Side-chain swaps in a minibinder against ribosomal protein uL29

The target is large ribosomal subunit protein uL29 from Alphaproteobacteria.

Target sequence: MKTEEIRVKTESELMDMVVKLKQELMNLRFQKVNGQLASTTRFKTARREVARIKTVMAEKQRTGKGV

Starting binder: QKEVLEIYDLLEKVFDAEDNGEKLSKEAQKKALKKLKAYEKDPKVKKILEEAGKKMPKSYSEAVRKAWIKIIIQLIKLLIKILEKRLANQ

This is the structural model for those sequences.
Amino acid sequence: MKTEEIRVKTESELMDMVVKLKQELMNLRFQKVNGQLASTTRFKTARREVARIKTVMAEKQRTGKGV
Amino acid sequence: QKEVLEIYDLLEKVFDAEDNGEKLSKEAQKKALKKLKAYEKDPKVKKILEEAGKKMPKSYSEAVRKAWIKIIIQLIKLLIKILEKRLANQ
């Protein structure tokens, strides 16, 4: 998801997205521990998406008063 | 939602350190270990995880959604073992 698409979402929507991504990361971790995970590429992609969302959330908190 | 994120964030922090070969400080390892042991015993945490599993998207299998508590507890137990082993070797 592009940063512009993230910025138009509400804080509540972004929090829900973070929860869903974190649950996916936990499920991927469980698959890896059980030897069922074929590729680890999704770990990196999902972590990057969480970081991007959290960056936008921090920006909104610092500047969201101007809305 | 915030409470479940605190649980996930702790697990991810320790897993990220293990994945990247980064060593958490001895103090950070002890703090994480104490908190993970508390989560394992806390019935409130089990209740939070049960509710989270029920609300998971339908794209997840019914088996995963119903077993979400067990899945997260297994990850917690694994991280406890990892941290105990590292602290014993320091």
């Amino acid at each position: 998801m592009k940063t512009e698409e993230i910025r138009v979402k509400t804080e509540s929507e972004l929090m829900d997205m973070v929860v869903k991504l974190k649950q996916e990361l936990m499920n991927l971790r469980f698959q890896k521990v059980n030897g069922q995970l074929a590729s680890t590429t999704r770990f990196k992609t999902a972590r990057r998406e969480v970081a991007r969302i959290k960056t936008v959330m921090a920006e909104k908190q610092r500047t969201g008063k101007g809305v | 939602q915030k409470e479940v994120l605190e649980i996930y964030d702790l697990l991810e922090k320790v897993f990220d350190a293990e994945d990247n070969g980064e060593k958490l400080s001895k103090e950070a390892q002890k703090k994480a270990l104490k908190k993970l042991k508390a989560y394992e015993k806390d019935p409130k945490v089990k209740k939070i995880l049960e509710e989270a599993g029920k609300k998971m998207p339908k794209s997840y299998s019914e088996a995963v959604r119903k077993a979400w508590i067990k899945i997260i507890i297994q990850l917690i137990k694994l991280l406890i073992k990892i941290l105990e082993k590292r602290l014993a070797n320091q």

Every structure and binding outcome here comes from computation, not from measurement.

Trial 1. Variant Q1N, Y60H, I73M is predicted to preserve affinity, and the starting design remains the current lead. Binder N1 keeps the hydrogen bond to target D16. In the binder's loop, H60 rests against target E24, giving up tyrosine's hydrogen bond to that backbone and its contact with N27, while binder M56 picks up target Q23. These changes may offset one another. Position 73 stays off the interface.

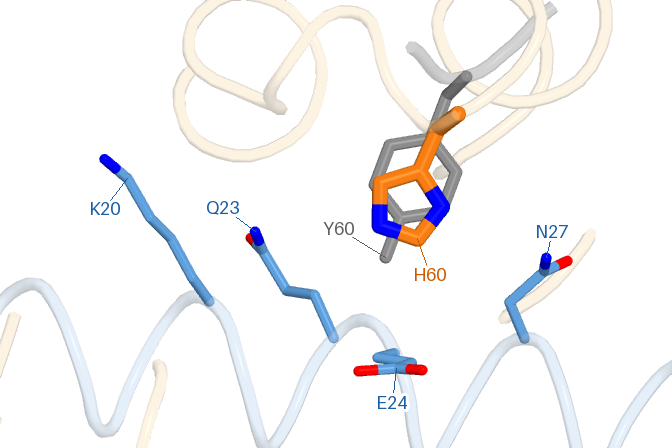
Y60H near target K20, Q23, E24 and N27, with the old side chain gray, the new one orange and target residues blue. These views use one predicted model apiece and draw its polar contacts as dashes; only those that persist from model to model count as bonds in the text.

Trial 2. Swap in V4G, F15D and I71M, and the binder ends up far weaker in prediction, with no reliable bound arrangement. In the current lead, V4 grazes target V19, F15 on helix 1 lies against target R29, and I71 on helix 4 meets target F30. Aspartate could pair with arginine, but probably cannot replace the broad surface of a ring.

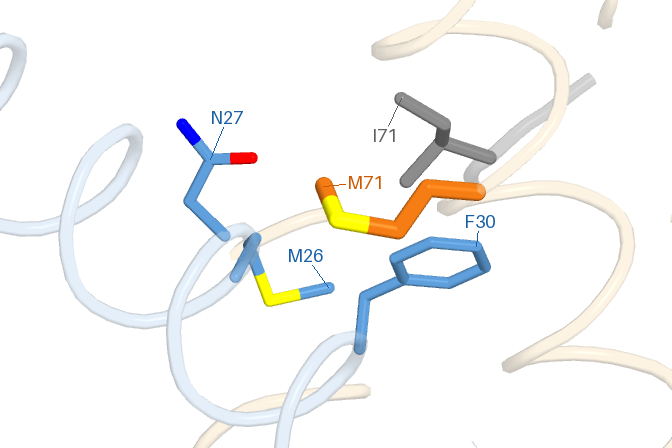
I71M with target M26, N27 and F30.

Trial 3. The F15D, V64S, I71Y mutant is expected to bind far less avidly than the current lead. Its placement is uncertain. The binder's partners for target R29 and F30 change again, along with V64, which only brushes target N27. F15D is a recurring suspect, though position 71 changes both times too.

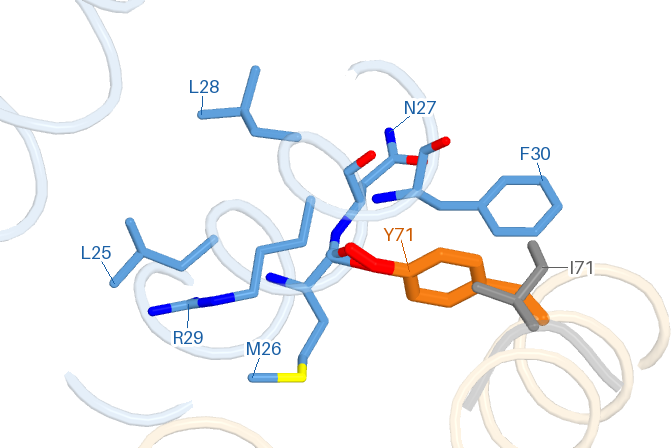
I71Y beside the target stretch from L25 to F30.

Trial 4. What D9E, A52V and L75A do is sharply reduce predicted binding, leaving no dependable model of the complex. In the current lead, D9 forms salt bridges with target K22 and K54, A52 skims target Q23, and L75 sits against target M26 and R29. Glutamate keeps the charge, whereas alanine removes most of a hydrophobic side chain, so lost packing is a plausible cause.

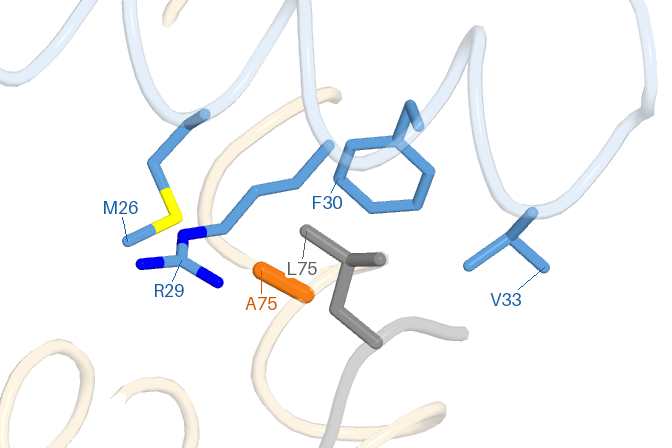
L75A with target M26, R29, F30 and V33.

Trial 5. Variant Q1N, K58G, V64I, A67G is modelled as affinity-preserving and is not carried forward. Binder N1 loses the hydrogen bond to target D16 this time and only grazes V19, which suggests that bond is dispensable. Binder I64 touches target N27 as lightly as valine does, and positions 58 and 67 make no lasting contact before or after.

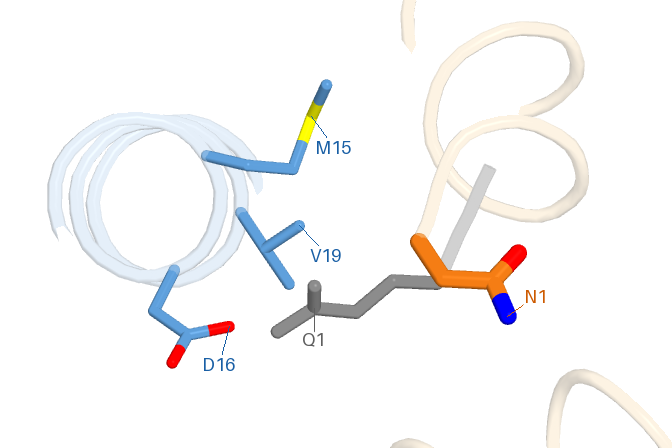
Q1N near target M15, D16 and V19.

Trial 6. Swap in E12R, F15L, A52G and V64M, and predicted binding ends up much weaker. No trustworthy pose emerges. In the current lead, E12 lies against target M26 and F15 against target R29, while A52 and V64 are marginal. An arginine at position 12 may be repelled by target R29 and R47, just as the neighbouring ring is removed.

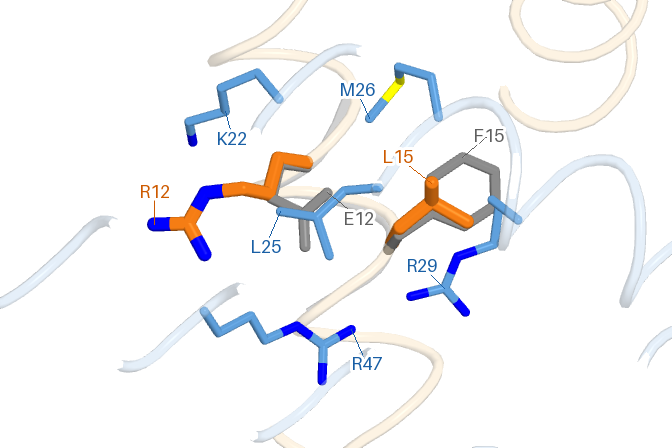
E12R and F15L laid onto the current lead's pose, with target M26, R29 and R47.

Trial 7. The Y8W, D9F, E12A, V64A mutant is predicted to bind far less avidly than the current lead, and its contacts cannot be assigned. Binder Y8, which fits against target K22, Q23 and M26 and hydrogen-bonds to Q23, becomes bulkier. Helix 1 also loses two acids, including the partner of target K22 and K54. Crowding and lost charge pairing could both contribute.

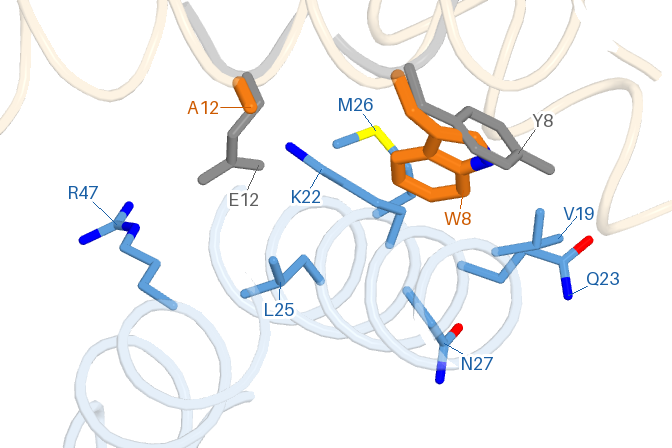
Y8W and E12A laid onto the current lead's pose, with target K22, Q23, M26 and R47.

Trial 8. Together, F15Y, A52H, Q74I and L75G greatly reduce computed binding. Binder Y15 still lies on target R29, and H52 gains a backbone hydrogen bond with target Q23. On helix 4, however, I74 loses a faint touch on target F30, G75 leaves target M26 and R29, and the unchanged L78 comes off target V33. That loosening seems to outweigh the new bond.

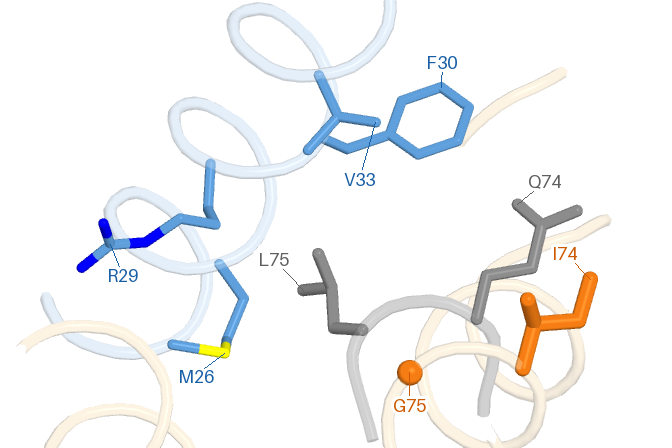
L75G and Q74I with target M26, R29, F30 and V33.

Trial 9. Variant D9V, F15V, I72M is predicted to lower affinity steeply, and its position on the target is unresolved. Valine can neither make D9's salt bridges to target K22 and K54 nor match F15's reach over target R29, and it is a relatively poor helix former. The swap of binder I72, which touches target M26, cannot be judged separately.

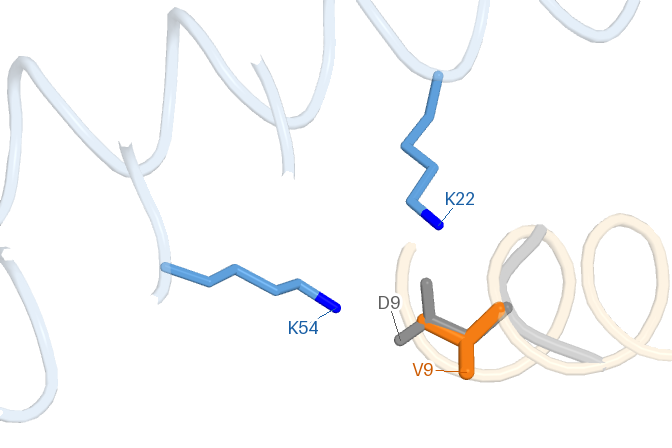
D9V laid onto the current lead's pose, with target K22 and K54.

Trial 10. Swap in L11I, Y60F, S61P and Q74H, and the design ends up a stronger predicted binder. It becomes the current lead, with all four swaps. Lacking the hydroxyl, binder F60 gives up the hydrogen bond to target E24's backbone and settles against K20, Q23 and E24, whose side chains have nonpolar stems. Binder H74 makes fuller contact with target F30, I11 stays on target M26, and P61, off the interface, may stiffen the loop.

Elsewhere, binder E12 gains a salt bridge to target R29, F15 reaches target V33 and M56 meets target Q23, while L5 leaves target M15 and W68 leaves target N27. The gain may reflect a broad reseating, and no single swap can be credited.

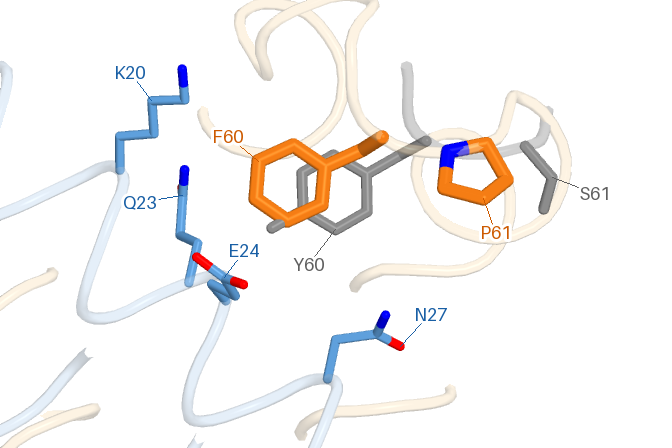
Y60F and S61P near target K20, Q23, E24 and N27.

Trial 11. The Q1F, L5F, E12L, F60G mutant is expected to bind much less avidly than the current lead. Binder L12 trades salt bridges with target R29 and R47 for nonpolar contact with L25 and M26. G60 loses everything the ring touched, and binder P57 slips off target K20. At the binder's tip, F1 leaves target V19, while F5 touches target M15 and V19. The added hydrophobic contact apparently does not cover the losses.

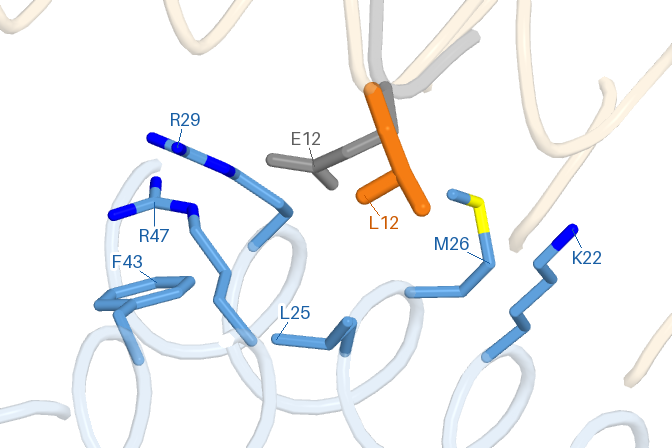
E12L with target L25, M26, R29 and R47.

Trial 12. What E3L, D16L and P57D do is boost predicted binding, and all three pass into the current lead. Binder D57 keeps the contact with target K20 and adds a salt bridge to it. L16 gives up salt bridges to target R29 and R47 and leans on R47 instead. Binder E12 loses touch with target M26 but pairs with both arginines, which may make an acid at 16 redundant. Position 3 stays clear of the target. Either interface swap could be responsible.

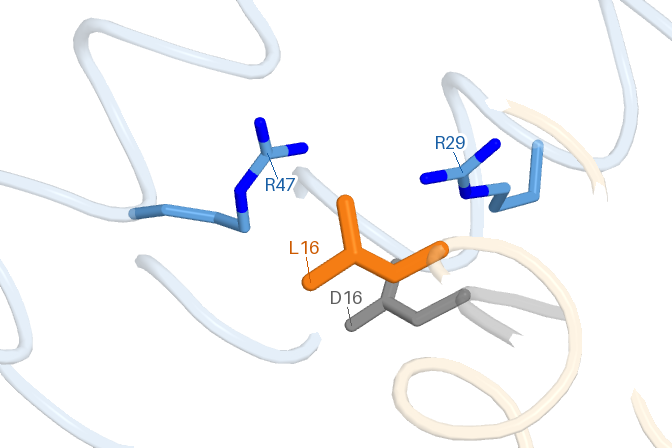
D16L with target R29 and R47.

Trial 13. Variant D19G, F60Q, I72L is computed to be strongly affinity-lowering. Binder G19 cannot form the salt bridges to target R29 and K32, and Q60 holds none of the ring's contacts with target K20, Q23 and E24. Since L72 still meets target M26, the first two swaps are the likelier causes.

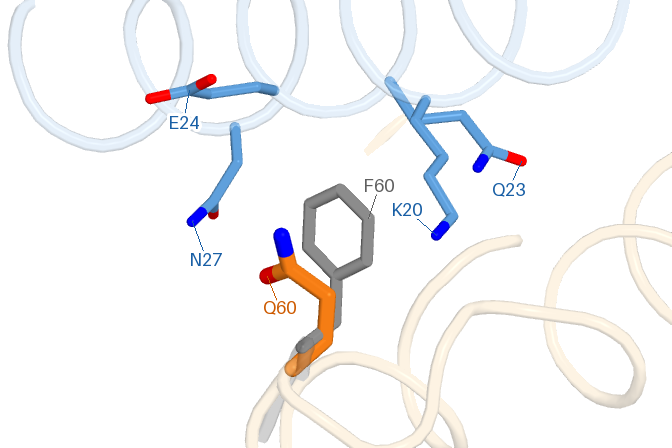
F60Q near target K20, Q23, E24 and N27.

Trial 14. With E12L, F15W, F60M and L78F swapped in, modelled binding ends up far weaker. Binder L12 again exchanges its arginine salt bridges for packing, here against target K22, L25 and M26. W15 keeps target R29 but loses V33, M60 shifts to target E24 and N27, and F78 stays on target V33. Every new side chain touches the target, so the kind of contact seems to matter.

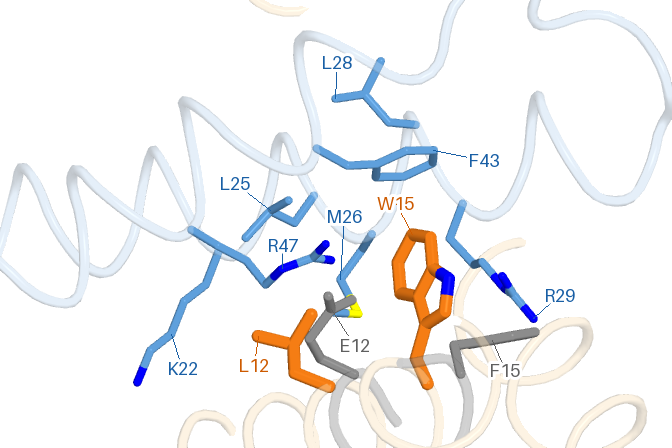
E12L and F15W with target K22, L25, M26, R29 and R47.

Trial 15. The E12V, L16R, D19Y, F60E mutant is predicted to bind far less avidly than the current lead, with no well-defined complex. Helix 1 loses the acids that pair with target R29, K32 and R47 and gains a positive charge beside R47. The loop's ring becomes an acid near target E24. Repulsion is plausible in both places.

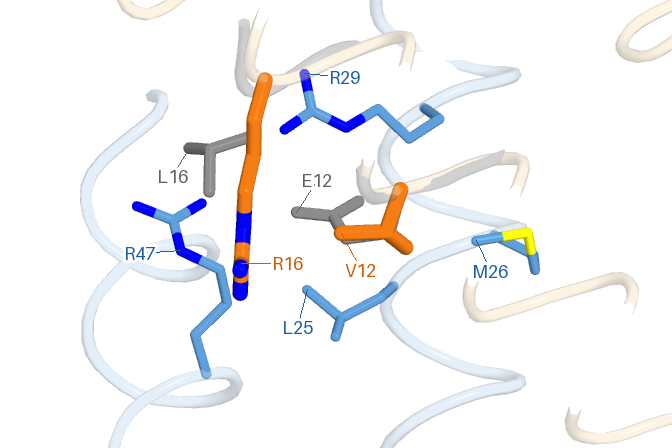
E12V and L16R laid onto the current lead's pose, with target L25, M26, R29 and R47.

Trial 16. The effect of Y8V, F15D, L16T and S59N is a large drop in predicted binding, and the binder cannot be placed reliably. Helix 1 loses the ring covering target K22, Q23 and M26 and the ring covering target R29 and V33, a likely cause. Binder L16's contact with target R47 and S59's hydrogen bond to target K20 are also at risk.

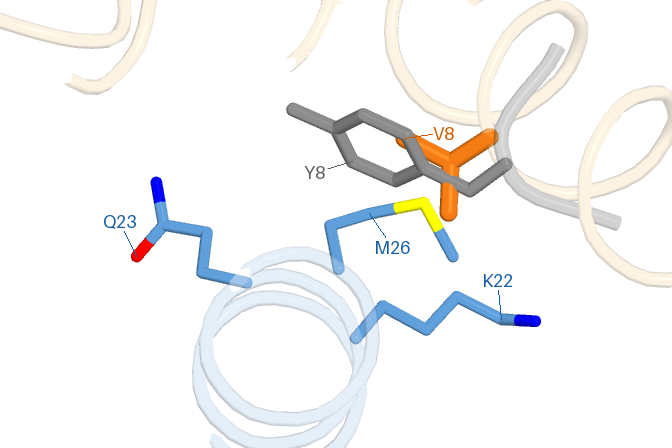
Y8V with target K22, Q23 and M26.

Trial 17. Variant L5W, F15Y, W68T, L78V has much lower predicted affinity. Binder W5 spreads beyond target V19 to M15, V18 and K22, and Y15 keeps target R29 and V33. On helix 4, T68 loses tryptophan's hold on target Q23 and M26, and V78 scarcely reaches target V33. Extra contact at the edge apparently cannot repay a thinner helix 4 surface.

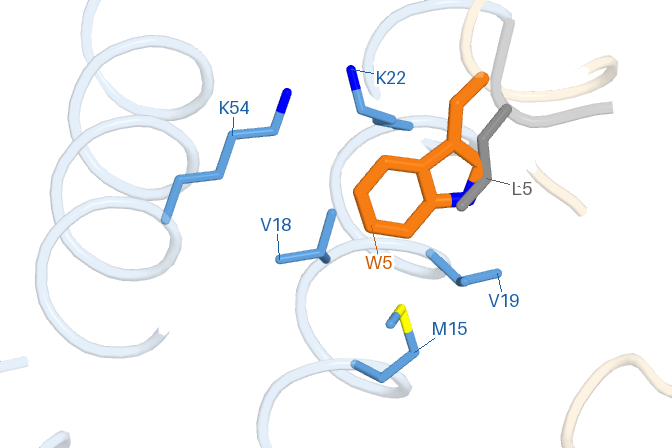
L5W with target M15, V18, V19 and K22.

Trial 18. Swap in L5G, E12D, L16V and L75K, and expected binding ends up far weaker, with no credible pose to inspect. The first three shorten side chains that reach target V19, R29 and R47. The last puts a positive charge where leucine nestles against target M26, R29 and F30, probably a poor match for a largely nonpolar patch beside an arginine.

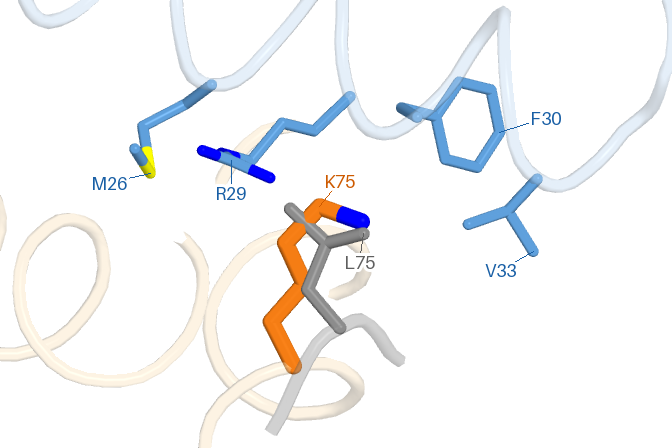
L75K with target M26, R29, F30 and V33.

Trial 19. The L16E, D19Q, F60T, W68Y mutant is modelled as binding much less avidly than the current lead. Binder E16 gains a salt bridge to target R47, but Q19 keeps only a hydrogen bond to target R29 in place of bridges to R29 and K32. T60 loses contact, Y68 merely brushes target Q23, M26 and N27, and binder D57 and V64 lose their packing against target K20 and N27. The damage appears widely spread.

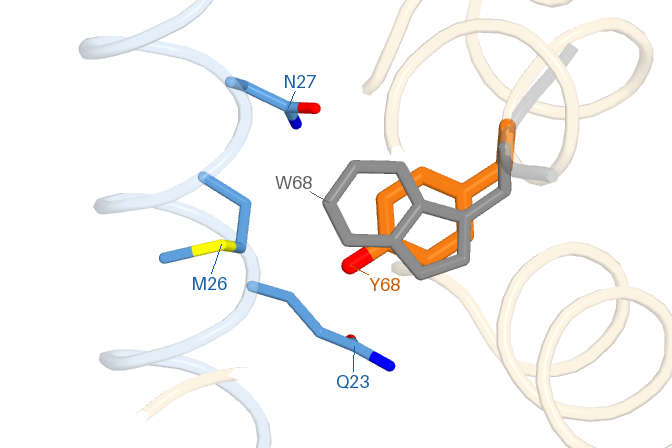
W68Y with target Q23, M26 and N27.

The best design overall comes from trial 12 and carries E3L, L11I, D16L, P57D, Y60F, S61P and Q74H. It is predicted to bind far better than the start, and its interface is modelled with confidence.

Final binder: QKLVLEIYDLIEKVFLAEDNGEKLSKEAQKKALKKLKAYEKDPKVKKILEEAGKKMDKSFPEAVRKAWIKIIIHLIKLLIKILEKRLANQ

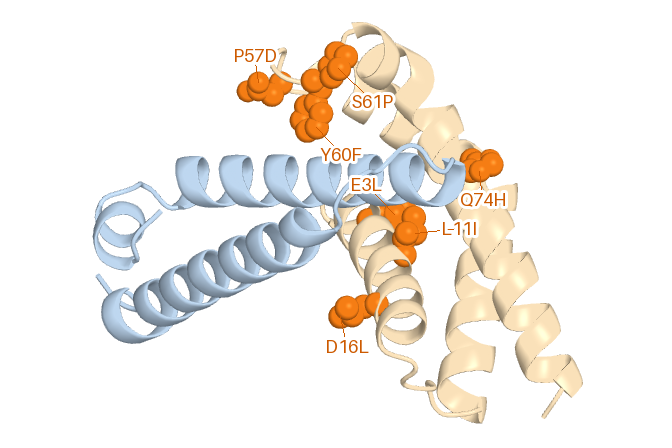
The final complex, with the target pale blue, the binder pale orange and side chains that differ from the start as orange spheres.

The predictions favor a binder that covers target M26, F30 and V33 with sizeable nonpolar side chains. Binder Y8, I11, W68, I72 and L75 surround target M26, binder I71, H74 and L75 meet target F30, and binder F15 and L78 cover target V33, with F15 also lying on R29. At loop position 60 they favor a ring: histidine is tolerated in place of tyrosine, phenylalanine features in the best design, and every variant without a ring there fares far worse.

Around that core, they favor acids facing the target's basic residues: binder D9 for K22, E12 for R29 and R47, D19 for R29 and K32, and D57 for K20. Leucine serves at binder position 16, and position 1 appears to need no hydrogen bond.

They disfavor removing the acids at binder positions 9, 12 and 19, placing positive charge near the target's arginines, replacing F15, and shrinking Y8, W68 or L75. Because every trial combines several swaps, these preferences are inferences from recurring patterns and modelled contacts.